# Shaping an antibody interface on a cysteine desulfurase

The surface covered by this antibody Fv spanned two helices, nearby loops and part of the strands of its target, a cysteine desulfurase from Lactobacillales (the sequence may be one domain of it). Every structure and outcome here came from a computer prediction, not from an experiment.

Target: MAMTASVQLKGASKKFKLADTVKKYTLRDYGFQEGKQGNFEFERVVTASFNDSREVLFKMKVNSSLDGFSMTVTNLNGMQVVNVYKNDSMAPLQEAVERLQADMVTMGILEEIV

Starting Fv: VH: EVQLQQSGPELVKPGASVKMSCKASGYTFTHSGINWVKQSHGKSLEWIGRIHPDTGQTFYNQKFKGKATLTVDKSSRTAHMELRSLTSADSALYFCVRKEPKDPGGLDYWGQGTTVTVSS VL: DILLTQSPAILSVSPGERVSFSCRASQSIDDDLHWYQQRTNGSPRLVIKYATTLESGIPSRFSGSGSGTDFTLSINSVESEDIADYYCQQVDSDPLTFGGGTKLEIK

This is the structural model for those sequences.
């Protein structure tokens, strides 16, 4: 996935950018892994709910200058993009992914573009 | 109010292990990394590592790999550090400290410290 | 590892004087430097974050400056409550590292 200044998940209406105030220390503290080139990677398994055991992999990559990133949702092996907005049966996964995105907004990693 | 309450002082023999605790209250425990810092005789400060409370993911200063083990219990909002194979060099004051959740942020709330004394 | 060198080891000043603490990094760390105060028998207390930003609850007589490799913490009129050890910390890269500290004494 190419890194861009703003990102929109497949099927989503919401669009995100990195927070203007984001710091490398905050990314590391949130659980991003810093690579040898100074870039950052984040992966988290996201579970729909406890009466829905479906899982997806939430992935982000952030460049070393903190001005470009990618965000994707895939199956657990990372091979196939999952559209959590595809239909009503995906709503529990959609809600779980959106909670993670909202947490990243609260923590000063992301900003939603209105 | 934010608090990090650390377990009491430990007097231990060389070669033993010790496990200390750091109980958090007054904030959302899963939103902030817990860091551990050693303060040695002569007052130098060394970062041991951090643990992400939500996932249990750890990041260690290489100097402390094999010496320190960081864990967390989300249900009790408690972080732990175990030090193993203690020597007199491990005698120190050990702090847990949270990283401020909002950017820009630093290490804003420190526990009171746990003193470890290793004596033969 | 990024080395932070604080100098001098001890500063002795009279009440009301201006004092400055020096911290030098072994490589550029932009503004990724914090300052802490530690009074005797106390825990460290965050004073300045990201080189220049005063932490909430810290008196306005404290200020920070610098970027890159050379950083300064200043107290523009020292009070007796400022007797403490002062440490810089870099957060540019892991492992996080601290300076060796500067002790402030009041004559």
């Amino acid at each position: 996935m190419a890194m861009t200044a703003s990102v929109q998940l497949k099927g989503a209406s919401k669009k995100f950018k990195l927070a203007d105030t984001v710091k490398k220390y905050t990314l590391r503290d949130y659980g991003f892994q810093e690579g040898k080139q100074g870039n950052f990677e984040f992966e988290r398994v996201v579970t729909a709910s406890f009466n829905d055991s479906r899982e997806v992999l939430f992935k982000m990559k952030v460049n070393s200058s903190l001005d470009g990133f990618s965000m994707t949702v895939t199956n657990l092996n990372g091979m196939q993009v999952v559209n959590v907005y595809k239909n009503d049966s995906m709503a529990p996964l959609q809600e779980a992914v959106e909670r993670l995105q909202a947490d990243m907004v609260t923590m000063g990693i992301l900003e939603e573009i209105v | 109010e934010v608090q990090l309450q650390q377990s009491g002082p430990e007097l231990v023999k060389p070669g033993a292990s010790v496990k200390m605790s750091c109980k958090a209250s007054g904030y959302t425990f899963t939103h902030s990394g817990i860091n551990w810092v050693k303060q040695s005789h002569g007052k130098s400060l060394e970062w041991i590592g951090r643990i992400h409370p939500d996932t249990g993911q750890t990041f260690y200063n290489q100097k402390f790999k094999g010496k320190a083990t960081l864990t967390v219990d989300k249900s009790s909002r408690t972080a732990h550090m175990e030090l193993r194979s203690l020597t007199s060099a491990d005698s120190a004051l050990y702090f847990c400290v949270r990283k401020e959740p909002k950017d820009p942020g630093g290490l804003d709330y420190w526990g009171q410290g746990t003193t470890v004394t290793v004596s033969s | 590892d990024i080395l932070l060198t604080q100098s001098p080891a001890i500063l002795s000043v009279s009440p009301g004087e201006r004092v400055s603490f020096s911290c030098r990094a072994s490589q550029s760390i932009d503004d990724d430097l914090h300052w802490y105060q530690q009074r005797t028998n106390g825990s460290p207390r965050l004073v300045i974050k990201y080189a220049t930003t005063l932490e909430s609850g810290i008196p306005s007589r404290f200020s920070g400056s610098g970027s890159g490799t050379d950083f300064t913490l200043s107290i523009n009129s020292v009070e007796s409550e400022d007797i403490a050890d002062y440490y810089c910390q870099q957060v540019d890269s892991d492992p996080l590292t601290f300076g060796g500290g500067t002790k402030l004494e009041i004559k």

Numbering ran sequentially along each chain, without an antibody numbering scheme. On the target, Y25, T26, R28, D29 and Y30 lay in one helix, just after the loop holding K23, and M107 lay in the other. Each step mutated the parent sequence, the best design up to that point, and was compared with it.

## Step 1

Light-chain V91→N and L96→R were strongly disfavored by the calculation. Both CDR-L3 residues had rested against target Y25, and V91 had also made a backbone hydrogen bond to target R28. The variant could not be placed reliably. Polar replacements probably suited the aromatic ring poorly, though the two effects could not be separated.

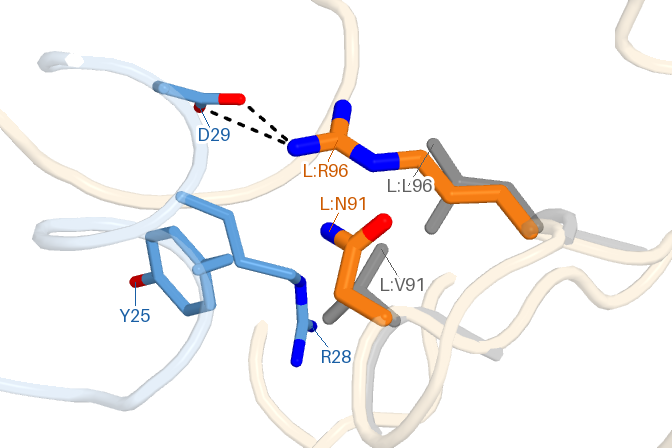
Light-chain V91→N and L96→R beside target Y25, R28 and D29, with old side chains gray, new ones orange and target residues blue. The close-ups each come from a single predicted structure, whose polar contacts are dashed; some don't hold up in repeat predictions, and the text doesn't count them.

## Step 2

Heavy-chain D103→A came out far behind in the prediction. This CDR-H3 aspartate had touched target T26 and hydrogen-bonded to it. Alanine's methyl group cannot accept such a bond, which may explain why no dependable complex emerged.

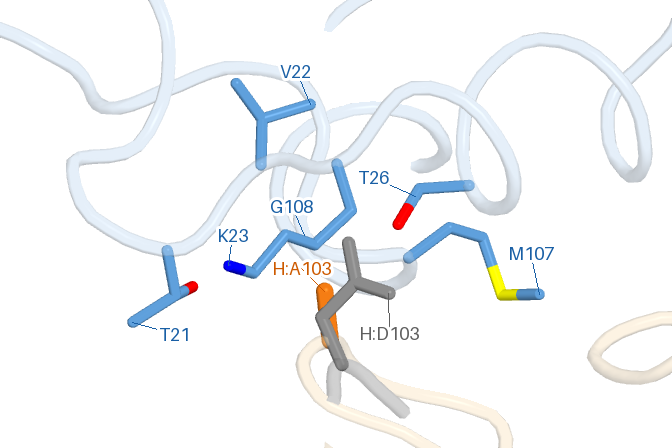
Heavy-chain D103→A near target T21, V22, K23 and T26.

## Step 3

Heavy-chain K99→R, P101→I and G105→S, with light-chain V91→I, were predicted to impair binding severely. In CDR-H3, K99 had lain against target Y25 and D29 and hydrogen-bonded to T26, while P101 and G105 only grazed target M107 and Y25, respectively. V91 had also met Y25. The variant's placement was uncertain; larger side chains may have crowded the helix, but no single mutation could be blamed.

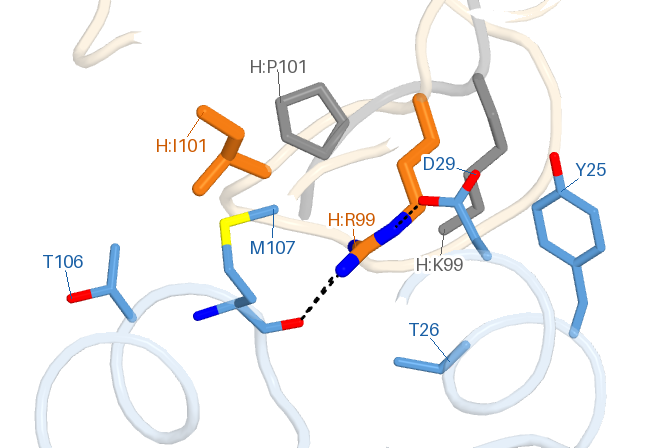
Heavy-chain K99→R and P101→I with target Y25, T26, D29 and M107.

## Step 4

Light-chain V91→T alone was far inferior by the score. Threonine has nearly valine's shape but trades a methyl for a hydroxyl, and that was enough to leave the docking unresolved. The spot beside target Y25 seemed to need a compact, nonpolar side chain, consistent with the earlier asparagine and isoleucine variants.

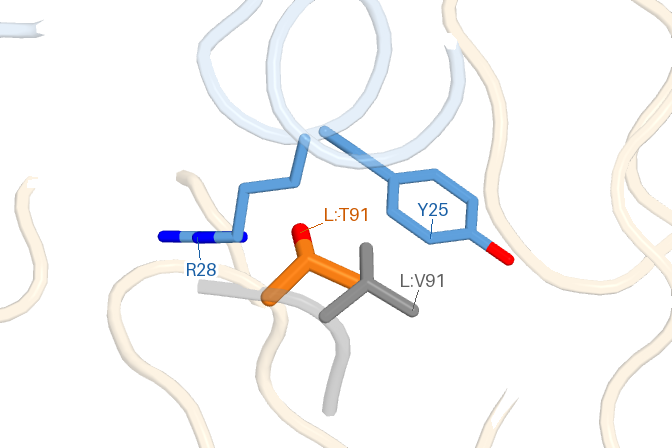
Light-chain V91→T next to target Y25 and R28.

## Step 5

The calculation heavily disfavored heavy-chain D103→T with light-chain D32→F, and found no trustworthy arrangement. D32, in CDR-L1, had only brushed target K24, whereas D103 had bonded to target T26. Threonine can hydrogen-bond but lacks aspartate's charge and reach; the bulky phenylalanine may also have contributed.

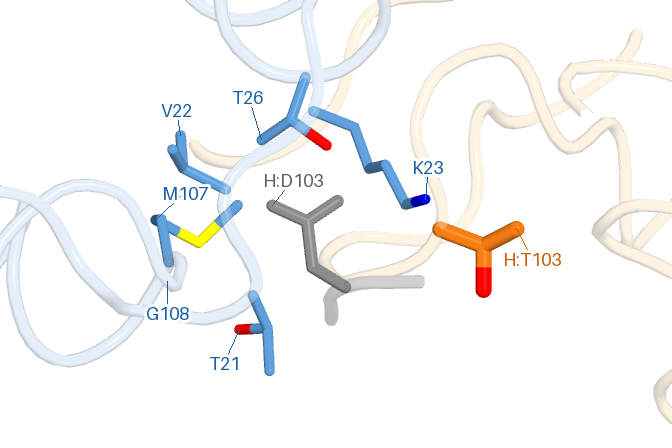
Heavy-chain D103→T, overlaid on the earlier design's pose, near target K23 and T26.

## Step 6

Heavy-chain G33→A and N35→K were predicted to boost binding. Both CDR-H1 positions had been on the fringe of target D29. Now A33 sat against it and made a backbone-to-backbone hydrogen bond, while K35 paired with its carboxylate in a salt bridge.

The Fv shifted. Heavy-chain R50 no longer crowded the like-charged target R28, and heavy-chain H31 and T55 reached target D103 and R44, respectively. Heavy-chain H52 moved from target Y30 to D29, and heavy-chain D103 lost its bond to T26. Closer engagement of D29 plausibly drove the gain, and both mutations entered the parent sequence.

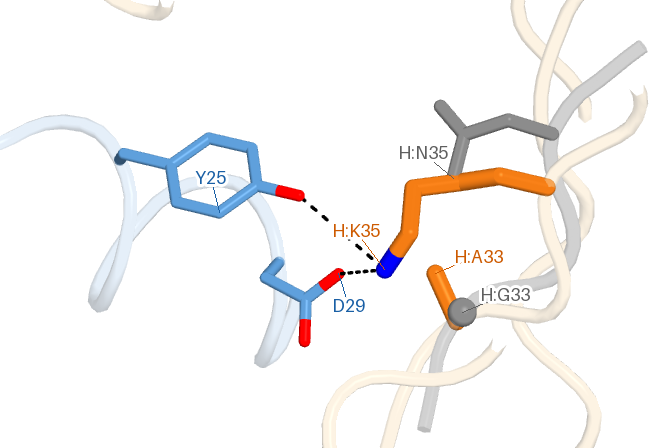
Heavy-chain N35→K and G33→A with target Y25 and D29.

## Step 7

Heavy-chain A33→Y and F59→S fell well behind in the prediction. F59, in CDR-H2, had no consistent target contact in the parent sequence, but A33 sat directly against target D29. The complex could not be modelled with confidence, perhaps because a tyrosine ring did not fit so close to the helix.

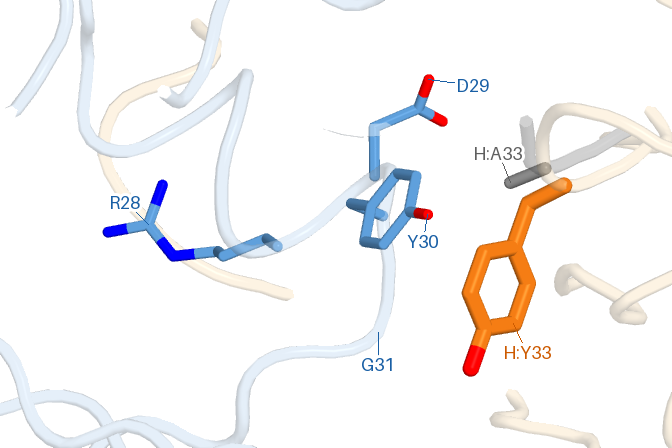
Heavy-chain A33→Y beside target R28, D29, Y30 and G31.

## Step 8

Heavy-chain A33→D was predicted to diminish binding sharply. The backbone bond and contact with target D29 survived, but two negative charges now lay close together. Among other changes, light-chain L96 left target Y25 while heavy-chain K35 reached it. Repulsion was the likeliest cause; together with step 7, this suggested that position 33 needed to stay small and uncharged.

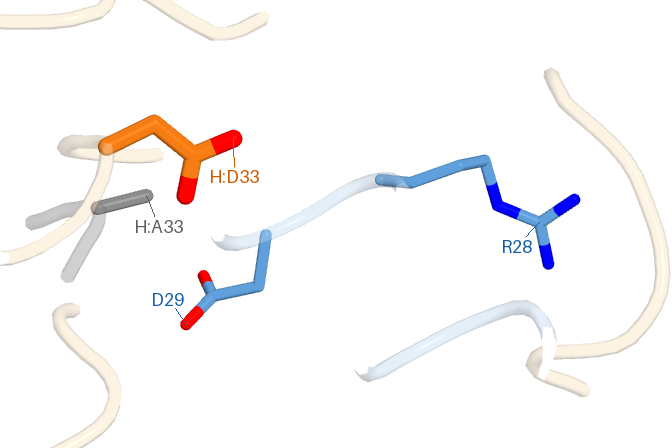
Heavy-chain A33→D beside target R28 and D29.

## Step 9

Heavy-chain D108→R with light-chain D31→E was inferior by the score. D108, in CDR-H3, had skimmed target Y25, and D31, in CDR-L1, had formed a salt bridge with target K23. Neither replacement kept a stable contact, although heavy-chain K35 gained one with Y25. The lost bridge may have mattered: keeping the charge had not preserved the pairing.

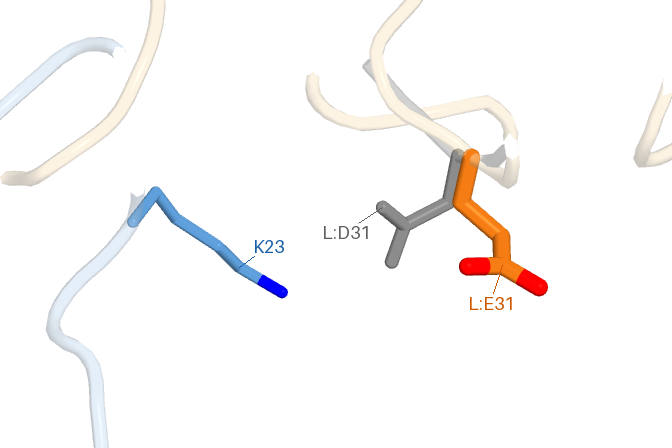
Light-chain D31→E with target K23.

## Step 10

The calculation favored heavy-chain S32→V. The CDR-H1 serine had only grazed target D29 and M107, whereas valine nestled against Y30 and M107. Heavy-chain H52 also gained a hydrogen bond to the target R28 backbone, while heavy-chain H31 left target D103. A nonpolar side chain presumably suited the aromatic ring and methionine better than a hydroxyl did. V32 was carried forward.

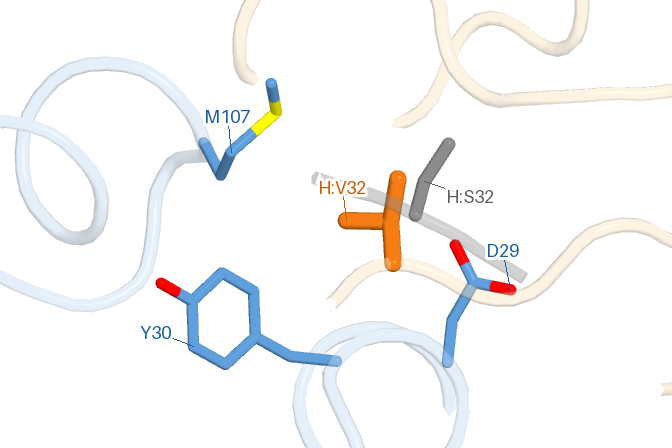
Heavy-chain S32→V among target D29, Y30 and M107.

## Step 11

Heavy-chain H31→L and K35→N, with light-chain D32→E and L96→I, were predicted to improve binding. H31 had touched target Y30 and L100, while leucine met target D103. The restored N35 replaced the salt bridge to target D29 with a hydrogen bond. Light-chain position 32 lost its faint contact with target K23, and position 96 loosened from Y25.

The Fv shifted again. Heavy-chain R50 bonded to the target R28 backbone and touched D29, and heavy-chain K99 gained contact with Y25. Meanwhile heavy-chain V32 left Y30, and the hydrogen bonds from heavy-chain A33 and H52 to the target backbone disappeared. These trades did not clearly explain the gain, but all four mutations joined the parent sequence.

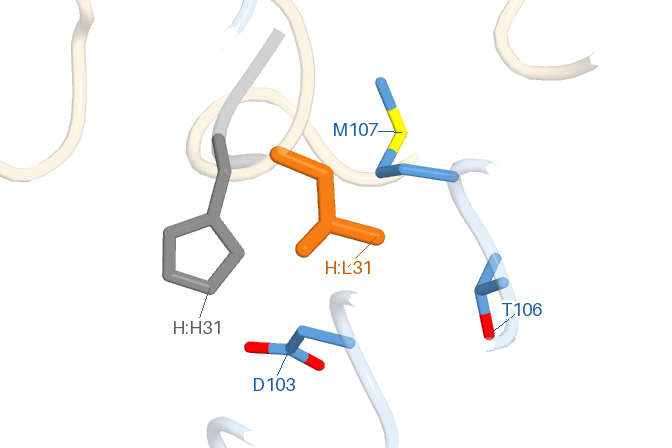
Heavy-chain H31→L near target D103, T106 and M107, with the old binder overlaid on the new pose.

## Step 12

Light-chain Y50→H was strongly disfavored by the calculation. This CDR-L2 tyrosine had lain against target K23, and with histidine the docking became uncertain. A broad aromatic face can cradle a lysine, and the smaller, more polar ring probably did so less well.

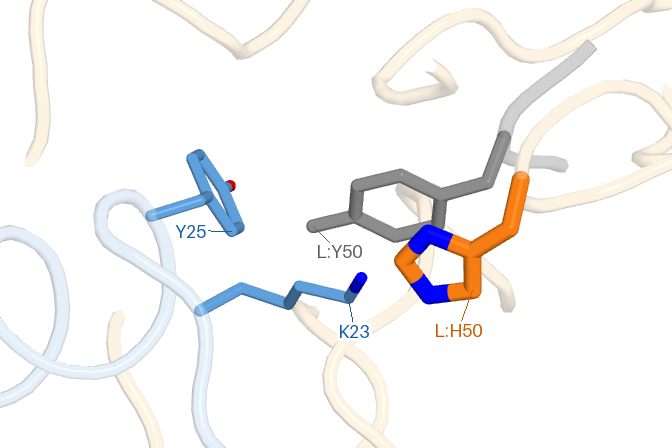
Light-chain Y50→H with target K23 and Y25.

## Step 13

Heavy-chain D103→Y came out far behind in the prediction. By now the aspartate touched target T21, V22, K23 and T26, hydrogen-bonding to the K23 backbone and to T26. Tyrosine kept only the contacts with T21 and K23. Heavy-chain N35 and K99 also lost their bonds to target D29 and T26, respectively.

New contacts, including a salt bridge from light-chain D31 to target K23, did not compensate. The site appeared to need a short carboxylate, which alanine and threonine had also lacked.

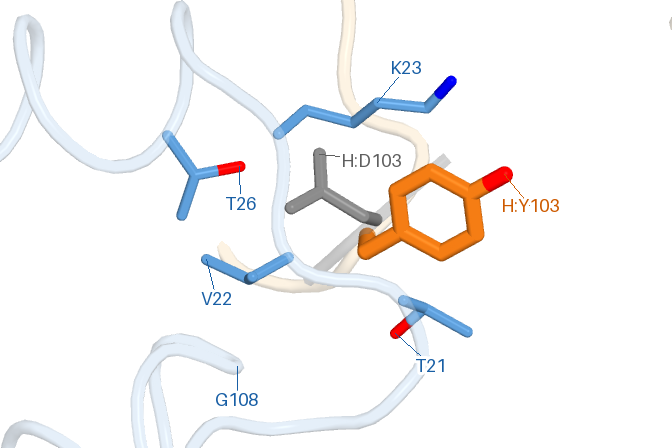
Heavy-chain D103→Y against target T21, V22, K23 and T26.

## Step 14

Heavy-chain A33→Y with light-chain S93→T was predicted to impair binding greatly. A33 had only light contact with target D29, as did S93, in CDR-L3, with target R28. No reliable complex resulted. Tyrosine's bulk was again the natural suspect, though it was never tested alone.

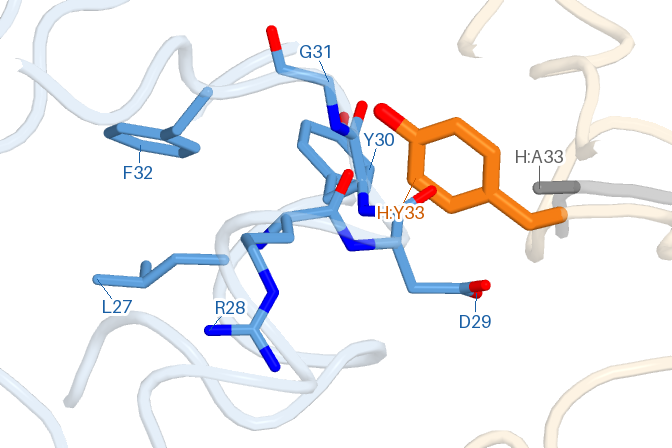
Heavy-chain A33→Y, overlaid on the earlier design's pose, near target R28, D29 and Y30.

## Step 15

By the score, heavy-chain D103→W with L107→F was much inferior, and its placement was unresolved. L107, in CDR-H3, had merely skimmed target Y25. Tryptophan could not mimic the carboxylate that had bonded to target K23 and T26, which may have been enough to account for the result.

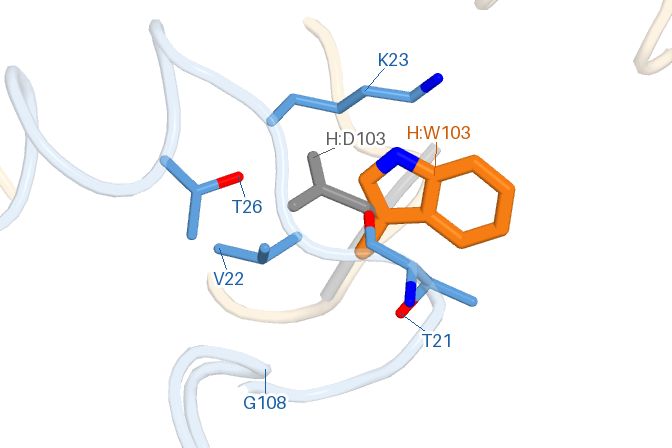
Heavy-chain D103→W near target T21, V22, K23 and T26.

## Step 16

Heavy-chain H52→L and light-chain D94→K were predicted to diminish binding steeply. H52, in CDR-H2, had rested against target Y30, and D94, in CDR-L3, had formed a salt bridge with target R28. The variant had no dependable docking. Lysine would set a positive charge beside that arginine, although losing the histidine ring may also have hurt.

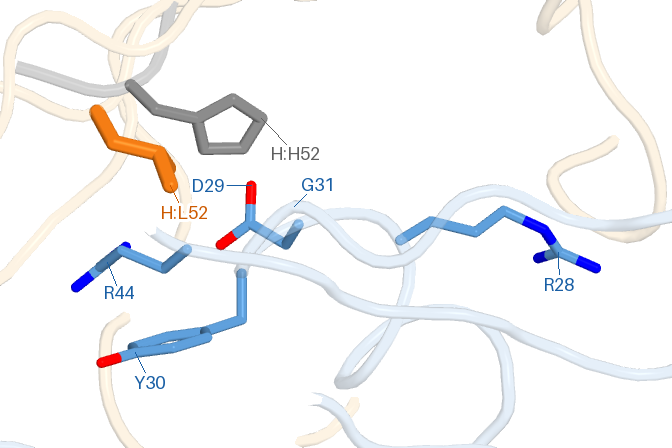
Heavy-chain H52→L with target R28, D29, Y30 and R44.

## Step 17

Heavy-chain R50→N and D103→E, with light-chain Y50→D and I96→L, were heavily disfavored by the calculation. I96 had been marginal at target Y25, but the others had been well engaged: R50 with target R28 and D29, D103 with target T21–K23 and T26, and Y50 with K23. The Fv could no longer be placed reliably. Glutamate may have been too long, but step 12 had shown that changing Y50 alone could cause such a result.

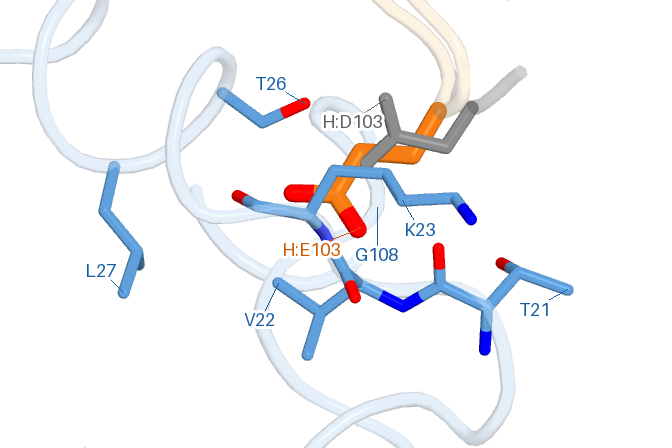
Heavy-chain D103→E, overlaid on the earlier design's pose, near target K23 and T26.

## The final design

The best design was that of step 11, which came out far ahead of the start, with a confidently predicted interface. It carried heavy-chain H31→L, S32→V and G33→A and light-chain D32→E and L96→I.

Final Fv: VH: EVQLQQSGPELVKPGASVKMSCKASGYTFTLVAINWVKQSHGKSLEWIGRIHPDTGQTFYNQKFKGKATLTVDKSSRTAHMELRSLTSADSALYFCVRKEPKDPGGLDYWGQGTTVTVSS VL: DILLTQSPAILSVSPGERVSFSCRASQSIDDELHWYQQRTNGSPRLVIKYATTLESGIPSRFSGSGSGTDFTLSINSVESEDIADYYCQQVDSDPITFGGGTKLEIK

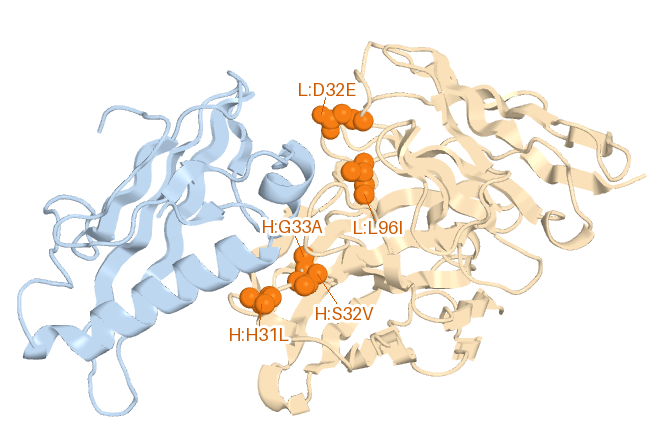
The whole final complex, with the target pale blue, the binder pale orange and side chains differing from the start as orange spheres.

## What this target wanted

The target's Y25–Y30 stretch and the preceding loop carried most of the modelled interface. Single mutations gave the clearest evidence. The predictions favored aspartate at heavy-chain 103 for target K23 and T26, valine at light-chain 91 against Y25, and tyrosine at light-chain 50 against K23. They also favored nonpolar valine at heavy-chain 32 near target M107, and a small, neutral residue at heavy-chain 33 near D29.

Other contacts were never tested singly. Target D29 had a hydrogen-bonding partner in heavy-chain N35, and target R28 and R44 had acidic partners in light-chain D94 and heavy-chain D54. Heavy-chain K99, R50 and H52 lined the Y25–Y30 stretch.

The predictions argued against an acid or a large ring at heavy-chain 33, a polar residue at light-chain 91, every tested replacement of heavy-chain D103 and, less directly, a lysine facing target R28.